A nanobody against a bacterial FeoA-like protein

The starting design is a nanobody (VHH) of 118 residues, modelled against a bacterial ferrous iron transporter FeoA-like domain-containing protein. Every structure and every shift in binding described here comes from computation, not experiment.

Target sequence: MKRLSEIKIGKTVVIHSFEKDEIFIKLMEMGCIPGEKVKVEQIAPLGDPISISVSGYNLSLRINEAEKILVEEI

Starting design: EVQLVESGGGVVQPGGSLRLSCAASGFTSSDYIMYWYRQAAGIERELIATISRSTVPLYVDSVKGRFTISRDNSENTMYLQMNSLRAEDTGLYYCARPDTDNGPSLYWGQGTLVTVSS

Predicted complex (target, then binder):
Amino acid sequence: MKRLSEIKIGKTVVIHSFEKDEIFIKLMEMGCIPGEKVKVEQIAPLGDPISISVSGYNLSLRINEAEKILVEEI
Amino acid sequence: EVQLVESGGGVVQPGGSLRLSCAASGFTSSDYIMYWYRQAAGIERELIATISRSTVPLYVDSVKGRFTISRDNSENTMYLQMNSLRAEDTGLYYCARPDTDNGPSLYWGQGTLVTVSS
């Protein structure tokens, strides 16, 4: 099991859990919840932020947010 | 037309149980993430549970261990089993579905009232 911050551009993974559920309420409302697939679309030149697609939305995450999201590789 | 209809609310004593239903029409519920929210008097609606399209549940800490979200795809219906109810669980309970066509907005039901009183 890896952190979303460790996933390479272009890869699709499945969200497993969050280390701090209540921090991510807004992400949950955008469909970033366990069991949903996430694709890493872009990584900014400095490595932060990263762009992901999930449930029809594109989202930008700071790397410190992404490192708290646990994922399973497909 | 997208419709969500909640039912199963009522009056229950602390420690009691209720099962809420969210009947979906105008769409196939298994194609969407589904949410349960609640709203106590004078407070904004709060997210309490989610269920992914692959049926994986997520709960906020205040209900974790007491509430169980599920869905029955053959009935196009989502459920919320509420156990060990407390006075602070009193409120109007809504189911919701993302409106992915119009940005980050939700389709809402009209709500079902849950009252936990001794």

Residues are numbered sequentially along each chain, not by an antibody scheme. In CDR1, the binder's Y35 hydrogen-bonds to the backbone of the target's helical M28 and E29, while binder I33 rests against target G31, I33 and E36. CDR2 lies along target P34, G35 and E36, with a salt bridge from its R53 to E36. The binder's framework residues Y37 and L47 meet target E29 and M28 respectively, and P104 in CDR3 touches target M30.

1. The first edit, Y35M in CDR1, is expected to reduce affinity greatly. The tyrosine lies against target E29 and hydrogen-bonds to the backbone of M28 and E29, whereas the variant cannot be placed reliably on the target. Methionine has no hydroxyl, which probably costs it that anchorage. The starting design remains the current lead.

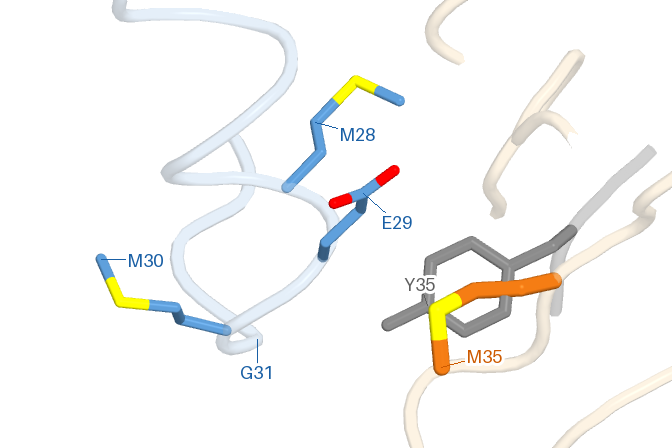
Y35M beside target M28, E29, M30 and G31, with the old side chain in gray, the new one in orange and the target's residues in blue. Here and below, any dashes link polar atoms that lie close in one sampled model; the text goes by what most predictions agree on, which may be fewer bonds.

2. R53I, in CDR2, gives a large predicted loss. Arginine holds target E36 through a salt bridge and a hydrogen bond from its own backbone; with isoleucine, no dependable binding arrangement emerges. Removing the glutamate's positive partner is a likely cause.

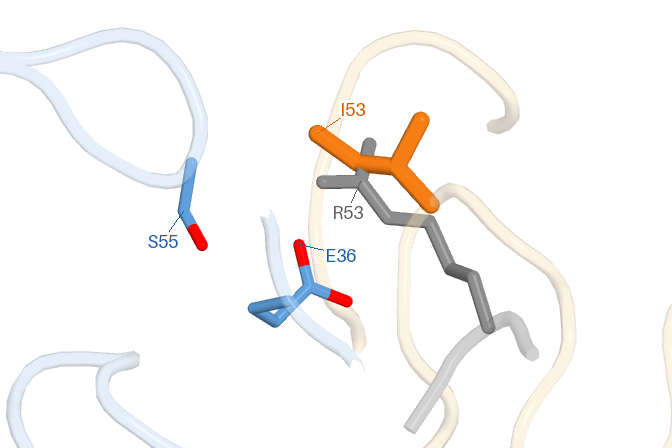
R53I with target E36 and S55.

3. With Y35R in CDR1, the design is expected to be a much weaker binder. Its position on the target becomes uncertain. Arginine can donate hydrogen bonds, but its flexible, charged chain apparently cannot replace a rigid ring presenting a hydroxyl to the backbone of target M28 and E29.

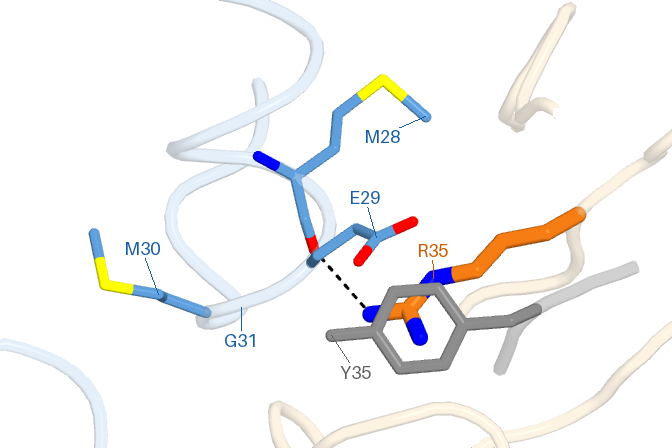
Y35R with target M28, E29, M30 and G31.

4. Y35G removes the same side chain altogether and is expected to reduce affinity sharply. Nothing remains to reach target M28 and E29, and no convincing complex results. Three very different replacements behave alike, suggesting that this site needs tyrosine's particular combination of shape and polarity.

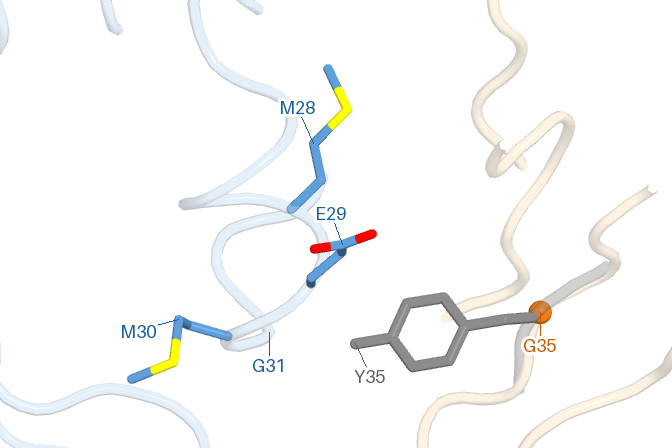
Y35G, laid onto the earlier design's pose, with target M28, E29, M30 and G31.

5. T100Y, in CDR3, brings a large predicted loss. Threonine only grazes target S55, yet the tyrosine variant has no well-defined placement. So faint a contact hardly explains the result, though there may be too little room for a ring.

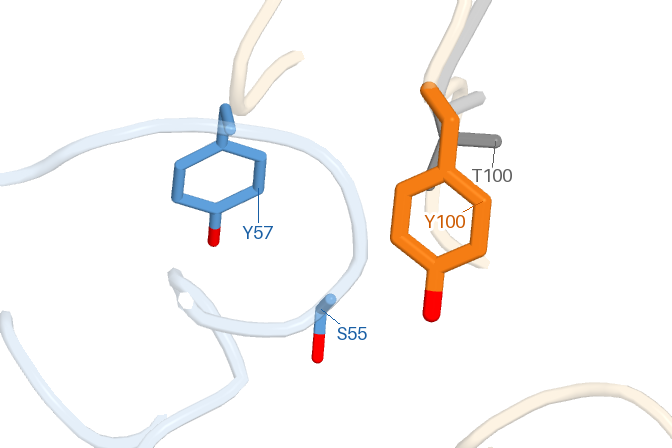
T100Y near target S55 and Y57.

6. The CDR2 edit S52I is expected to make a far weaker binder. Serine nestles against target I33, G35 and E36 and hydrogen-bonds to the backbone of P34. The variant cannot be positioned with confidence, plausibly because isoleucine is too bulky for so close an approach.

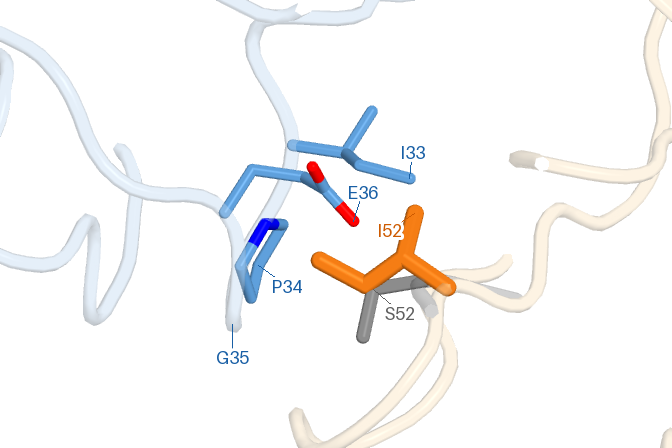
S52I, laid onto the earlier design's pose, with target I33, P34, G35 and E36.

7. R53F, in CDR2, is expected to reduce affinity severely. Phenylalanine cannot form arginine's salt bridge with target E36, and the binding mode is unresolved. As in step 2, hydrophobic bulk seems a poor substitute for complementary charge.

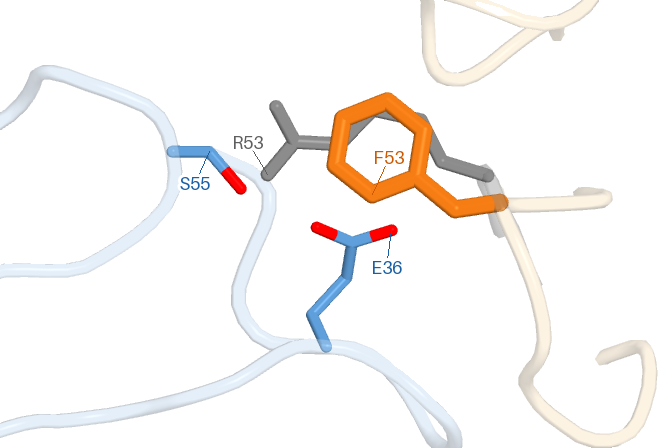
R53F, laid onto the earlier design's pose, with target E36 and S55.

8. L106H, in CDR3, is expected to enhance affinity. Leucine makes no consistent contact with the target, while histidine brushes target E29 and Y57. A polar ring may suit a carboxylate and a phenol better, although such light contacts leave that explanation tentative. The edit is carried forward in the current lead.

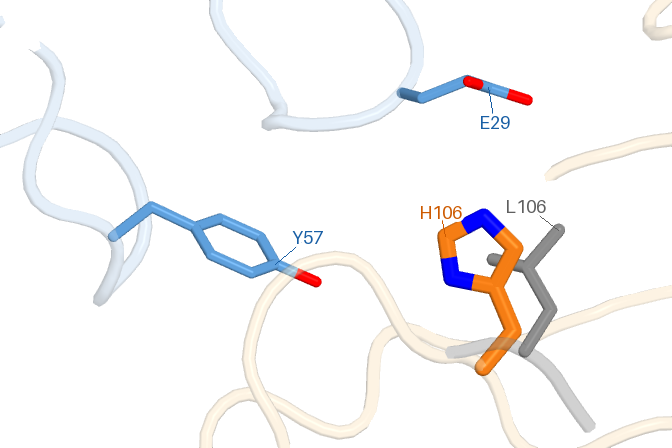
L106H near target E29 and Y57.

9. V56Y, in CDR2, gives a predicted loss. Valine covers target P34 and G35, but tyrosine keeps only P34, and the binder's S52 and S54 also lose their hold on G35. New hydrogen bonds from binder S105 and H106 to target Y57 apparently do not compensate. The larger side chain may fit this target loop less closely.

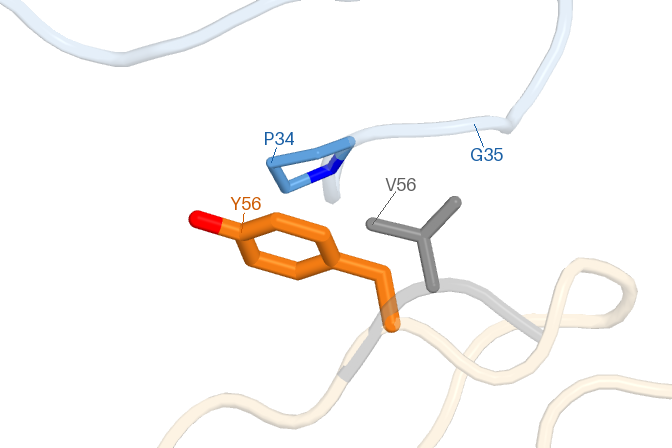
V56Y with target P34 and G35.

10. With P98L in CDR3, the design is expected to be a stronger binder. Proline lies against target Y57, whereas leucine reaches M30, a natural hydrophobic partner. Binder Y35 gains a hydrogen bond to the backbone of target G31, and binder T100 and P104 settle against target S55 and Y57, while some packing on target M28 and I33 lapses. The benefit may come from this wider adjustment as well as from the leucine itself. P98L joins L106H in the current lead.

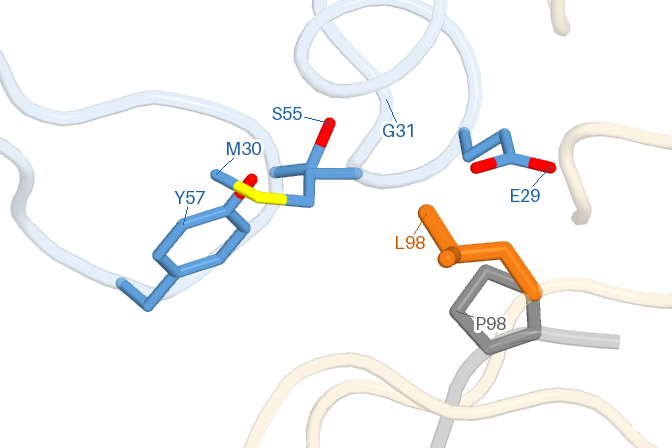
P98L with target E29, M30, G31, S55 and Y57.

11. V56M, in CDR2, is expected to reduce affinity. Methionine touches target P34 and G35 just as valine does, so the contacts do not explain the difference. Together with step 9, the result hints at a preference for a compact side chain.

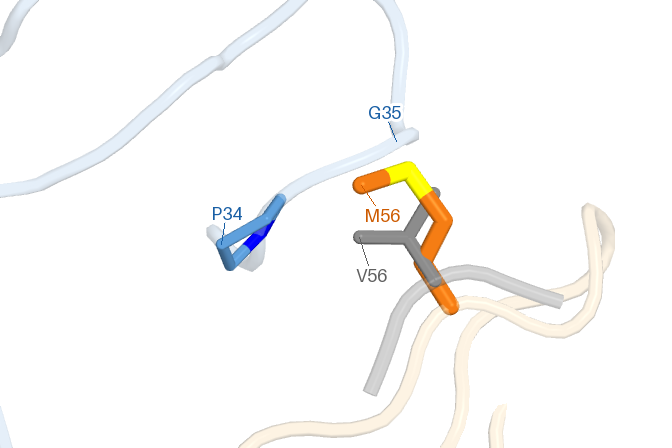
V56M beside target P34 and G35.

12. S54F, also in CDR2, produces a large predicted loss. Serine's hydrogen bond to the backbone of target G35 gives way to simple contact with the ring. Binder S52 also loses its bond to target P34 and its packing against G35 and E36, as though phenylalanine pries the loops apart.

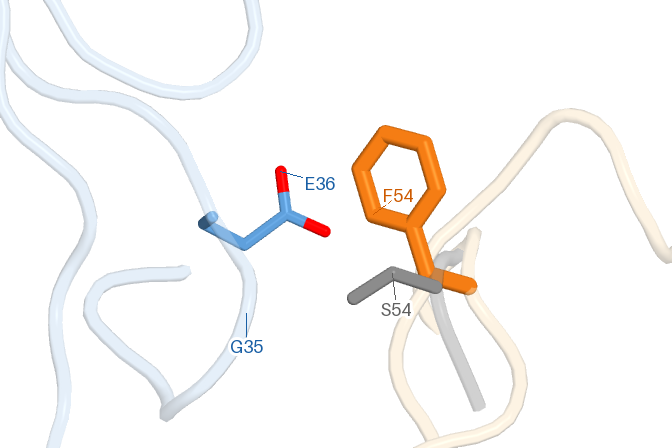
S54F with target G35 and E36.

13. The CDR1 edit I33Y is expected to make a much weaker binder. The binder's isoleucine fits against target G31, I33 and E36, but with tyrosine there is no trustworthy model of the complex. The longer, rigid side chain probably exceeds the available space.

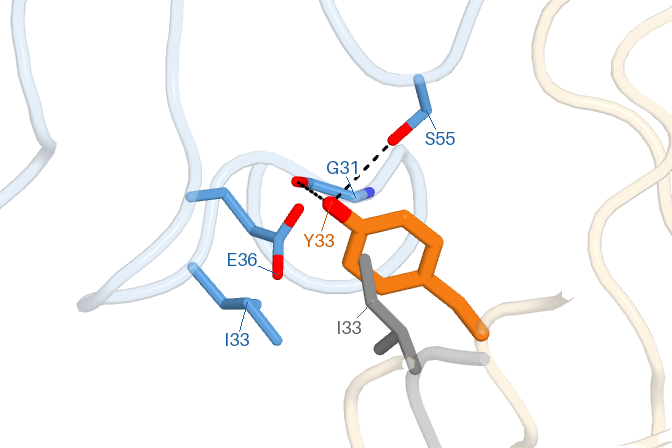
The binder's I33Y with target G31, I33, E36 and S55.

14. T50W, in CDR2, is expected to reduce affinity greatly. Threonine touches target I33, and tryptophan adds M28. However, binder S52 and S54 lose their interactions with target G35, and binder V56 leaves target P34. The indole seems to win its extra contact by unseating the rest of CDR2.

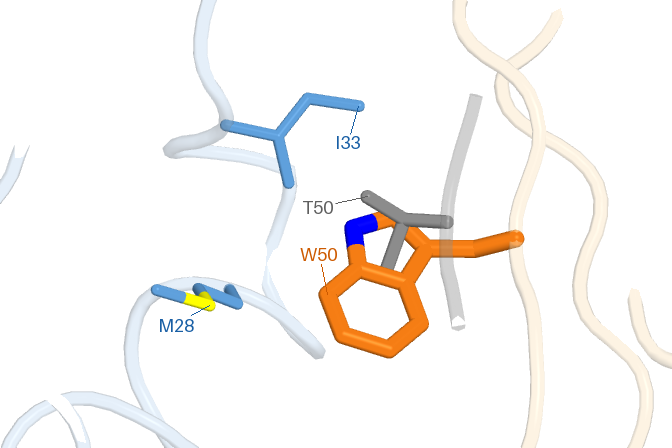
T50W beside target M28 and I33.

15. L58W, in CDR2, gives a predicted gain. Tryptophan keeps leucine's contacts with target M28 and P34, extends to I25 and D21, and hydrogen-bonds to D21. The indole appears well matched here, offering a broad face to nonpolar helix residues and an NH donor to the aspartate. Elsewhere, binder Y35 gains contact with target M28, while binder S52 loses its bond to target P34. The current lead now carries L58W, P98L and L106H.

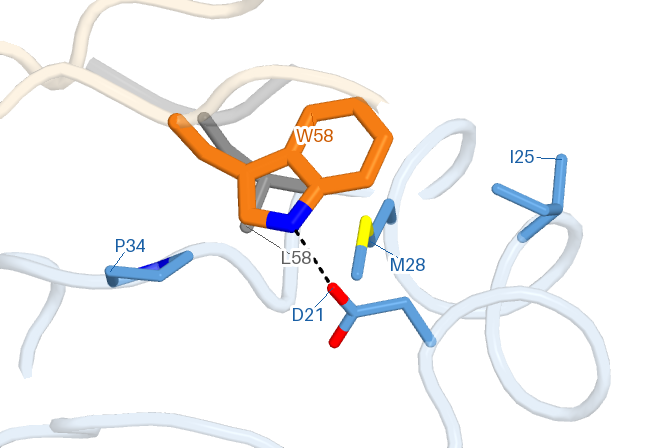
L58W with target D21, I25, M28 and P34.

16. S54T, in CDR2, is expected to leave affinity about unchanged. Threonine preserves the hydrogen bond to the backbone of target G35. Set beside step 12, this suggests that a small, hydroxyl-bearing residue is what the position needs. The current lead keeps serine.

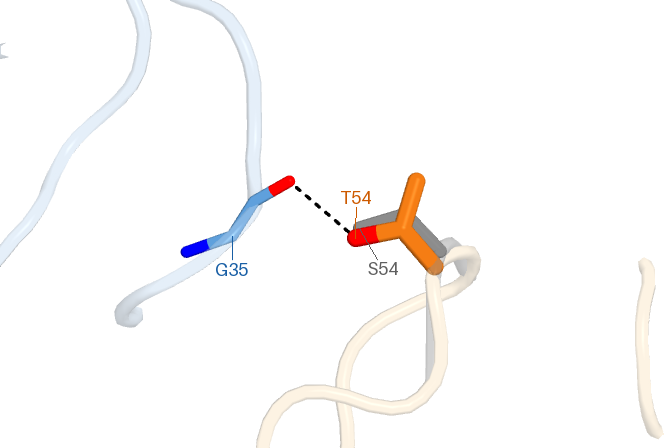
S54T next to target G35.

17. S52T, in the same loop, brings a large predicted loss. Threonine retains serine's contacts with target I33, G35 and E36, but binder S54 loses its bond to target G35, and binder Y35 its contact with target M28 and bond to G31. Despite some new packing on target S55 and Y57, one added methyl group may be enough to shift the binder unfavorably.

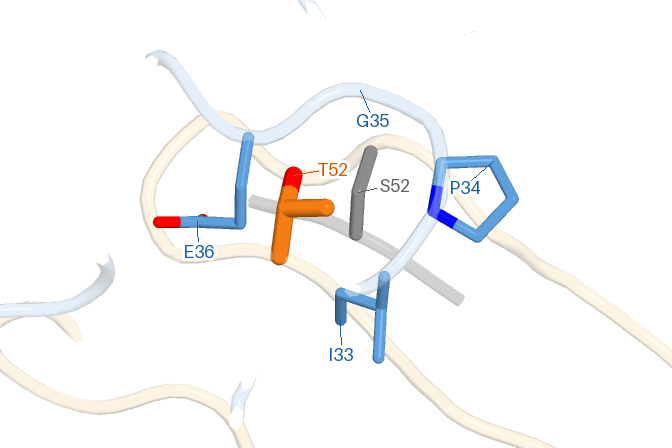
S52T with target I33, P34, G35 and E36.

18. With S52Y in CDR2, the design is expected to be a far weaker binder. Tyrosine touches target I33 and E36 but no longer G35. Some contacts appear elsewhere, yet binder I33 parts from target E36, and binder Y35 is disturbed as in step 17. Every replacement tried at position 52 is larger than serine, which points to a tight limit on size.

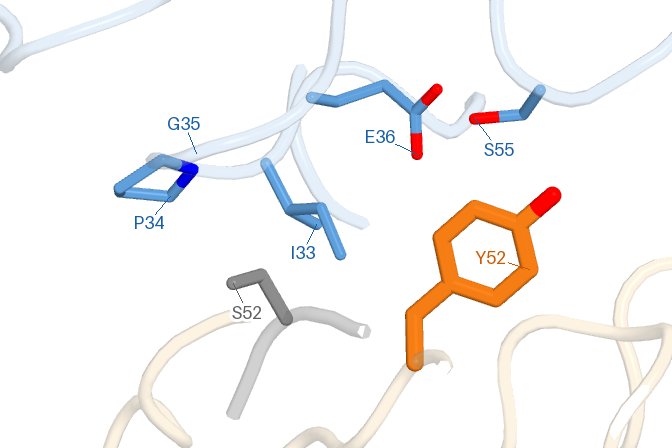
S52Y with target I33, P34, G35, E36 and S55.

19. D101S, in CDR3, is expected to enhance affinity. Neither residue makes lasting contact with the target, so the interface offers no direct explanation. Removing a negative charge might alter the loop's conformation or its longer-range electrostatics. The edit is kept.

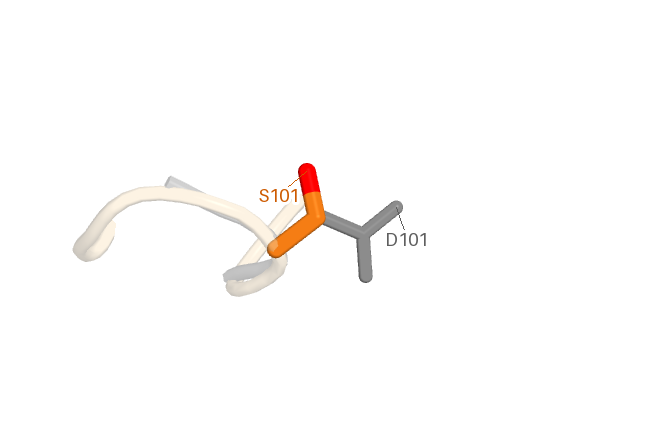
D101S, with no target residue close enough to be drawn.

The best design of the series combines L58W, P98L, D101S and L106H, and is expected to be a much stronger binder than the starting design.

Final design: EVQLVESGGGVVQPGGSLRLSCAASGFTSSDYIMYWYRQAAGIERELIATISRSTVPWYVDSVKGRFTISRDNSENTMYLQMNSLRAEDTGLYYCARLDTSNGPSHYWGQGTLVTVSS

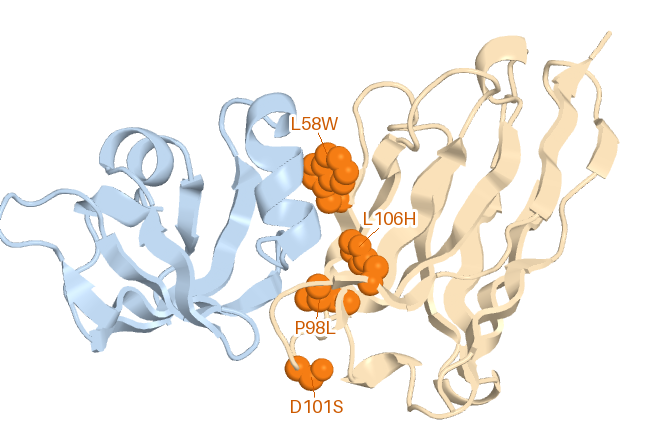
The whole final complex, with the target in pale blue, the binder in pale orange and the side chains that differ from the start as orange spheres.

The predictions favor a binder that grips both the target's helical surface and the neighboring stretch from G31 to E36. Two binder residues appear to anchor it: Y35, whose hydroxyl meets the backbone of target M28 and E29, and R53, whose positive charge pairs with target E36. Around them, the favored binder side chains are compact: isoleucine at 33, threonine at 50, serine at 52, serine or threonine at 54, and valine at 56.

Added bulk is favored where the target offers a matching surface, with tryptophan at binder position 58 spanning target D21, I25, M28 and P34, and leucine at 98 meeting target M30. Histidine at binder position 106 and serine at 101 are also preferred, for less certain reasons. The predictions argue against replacing either anchor, placing aromatic rings at binder positions 33, 50, 54, 56 or 100, lengthening V56 to methionine, or enlarging S52 even by a methyl group.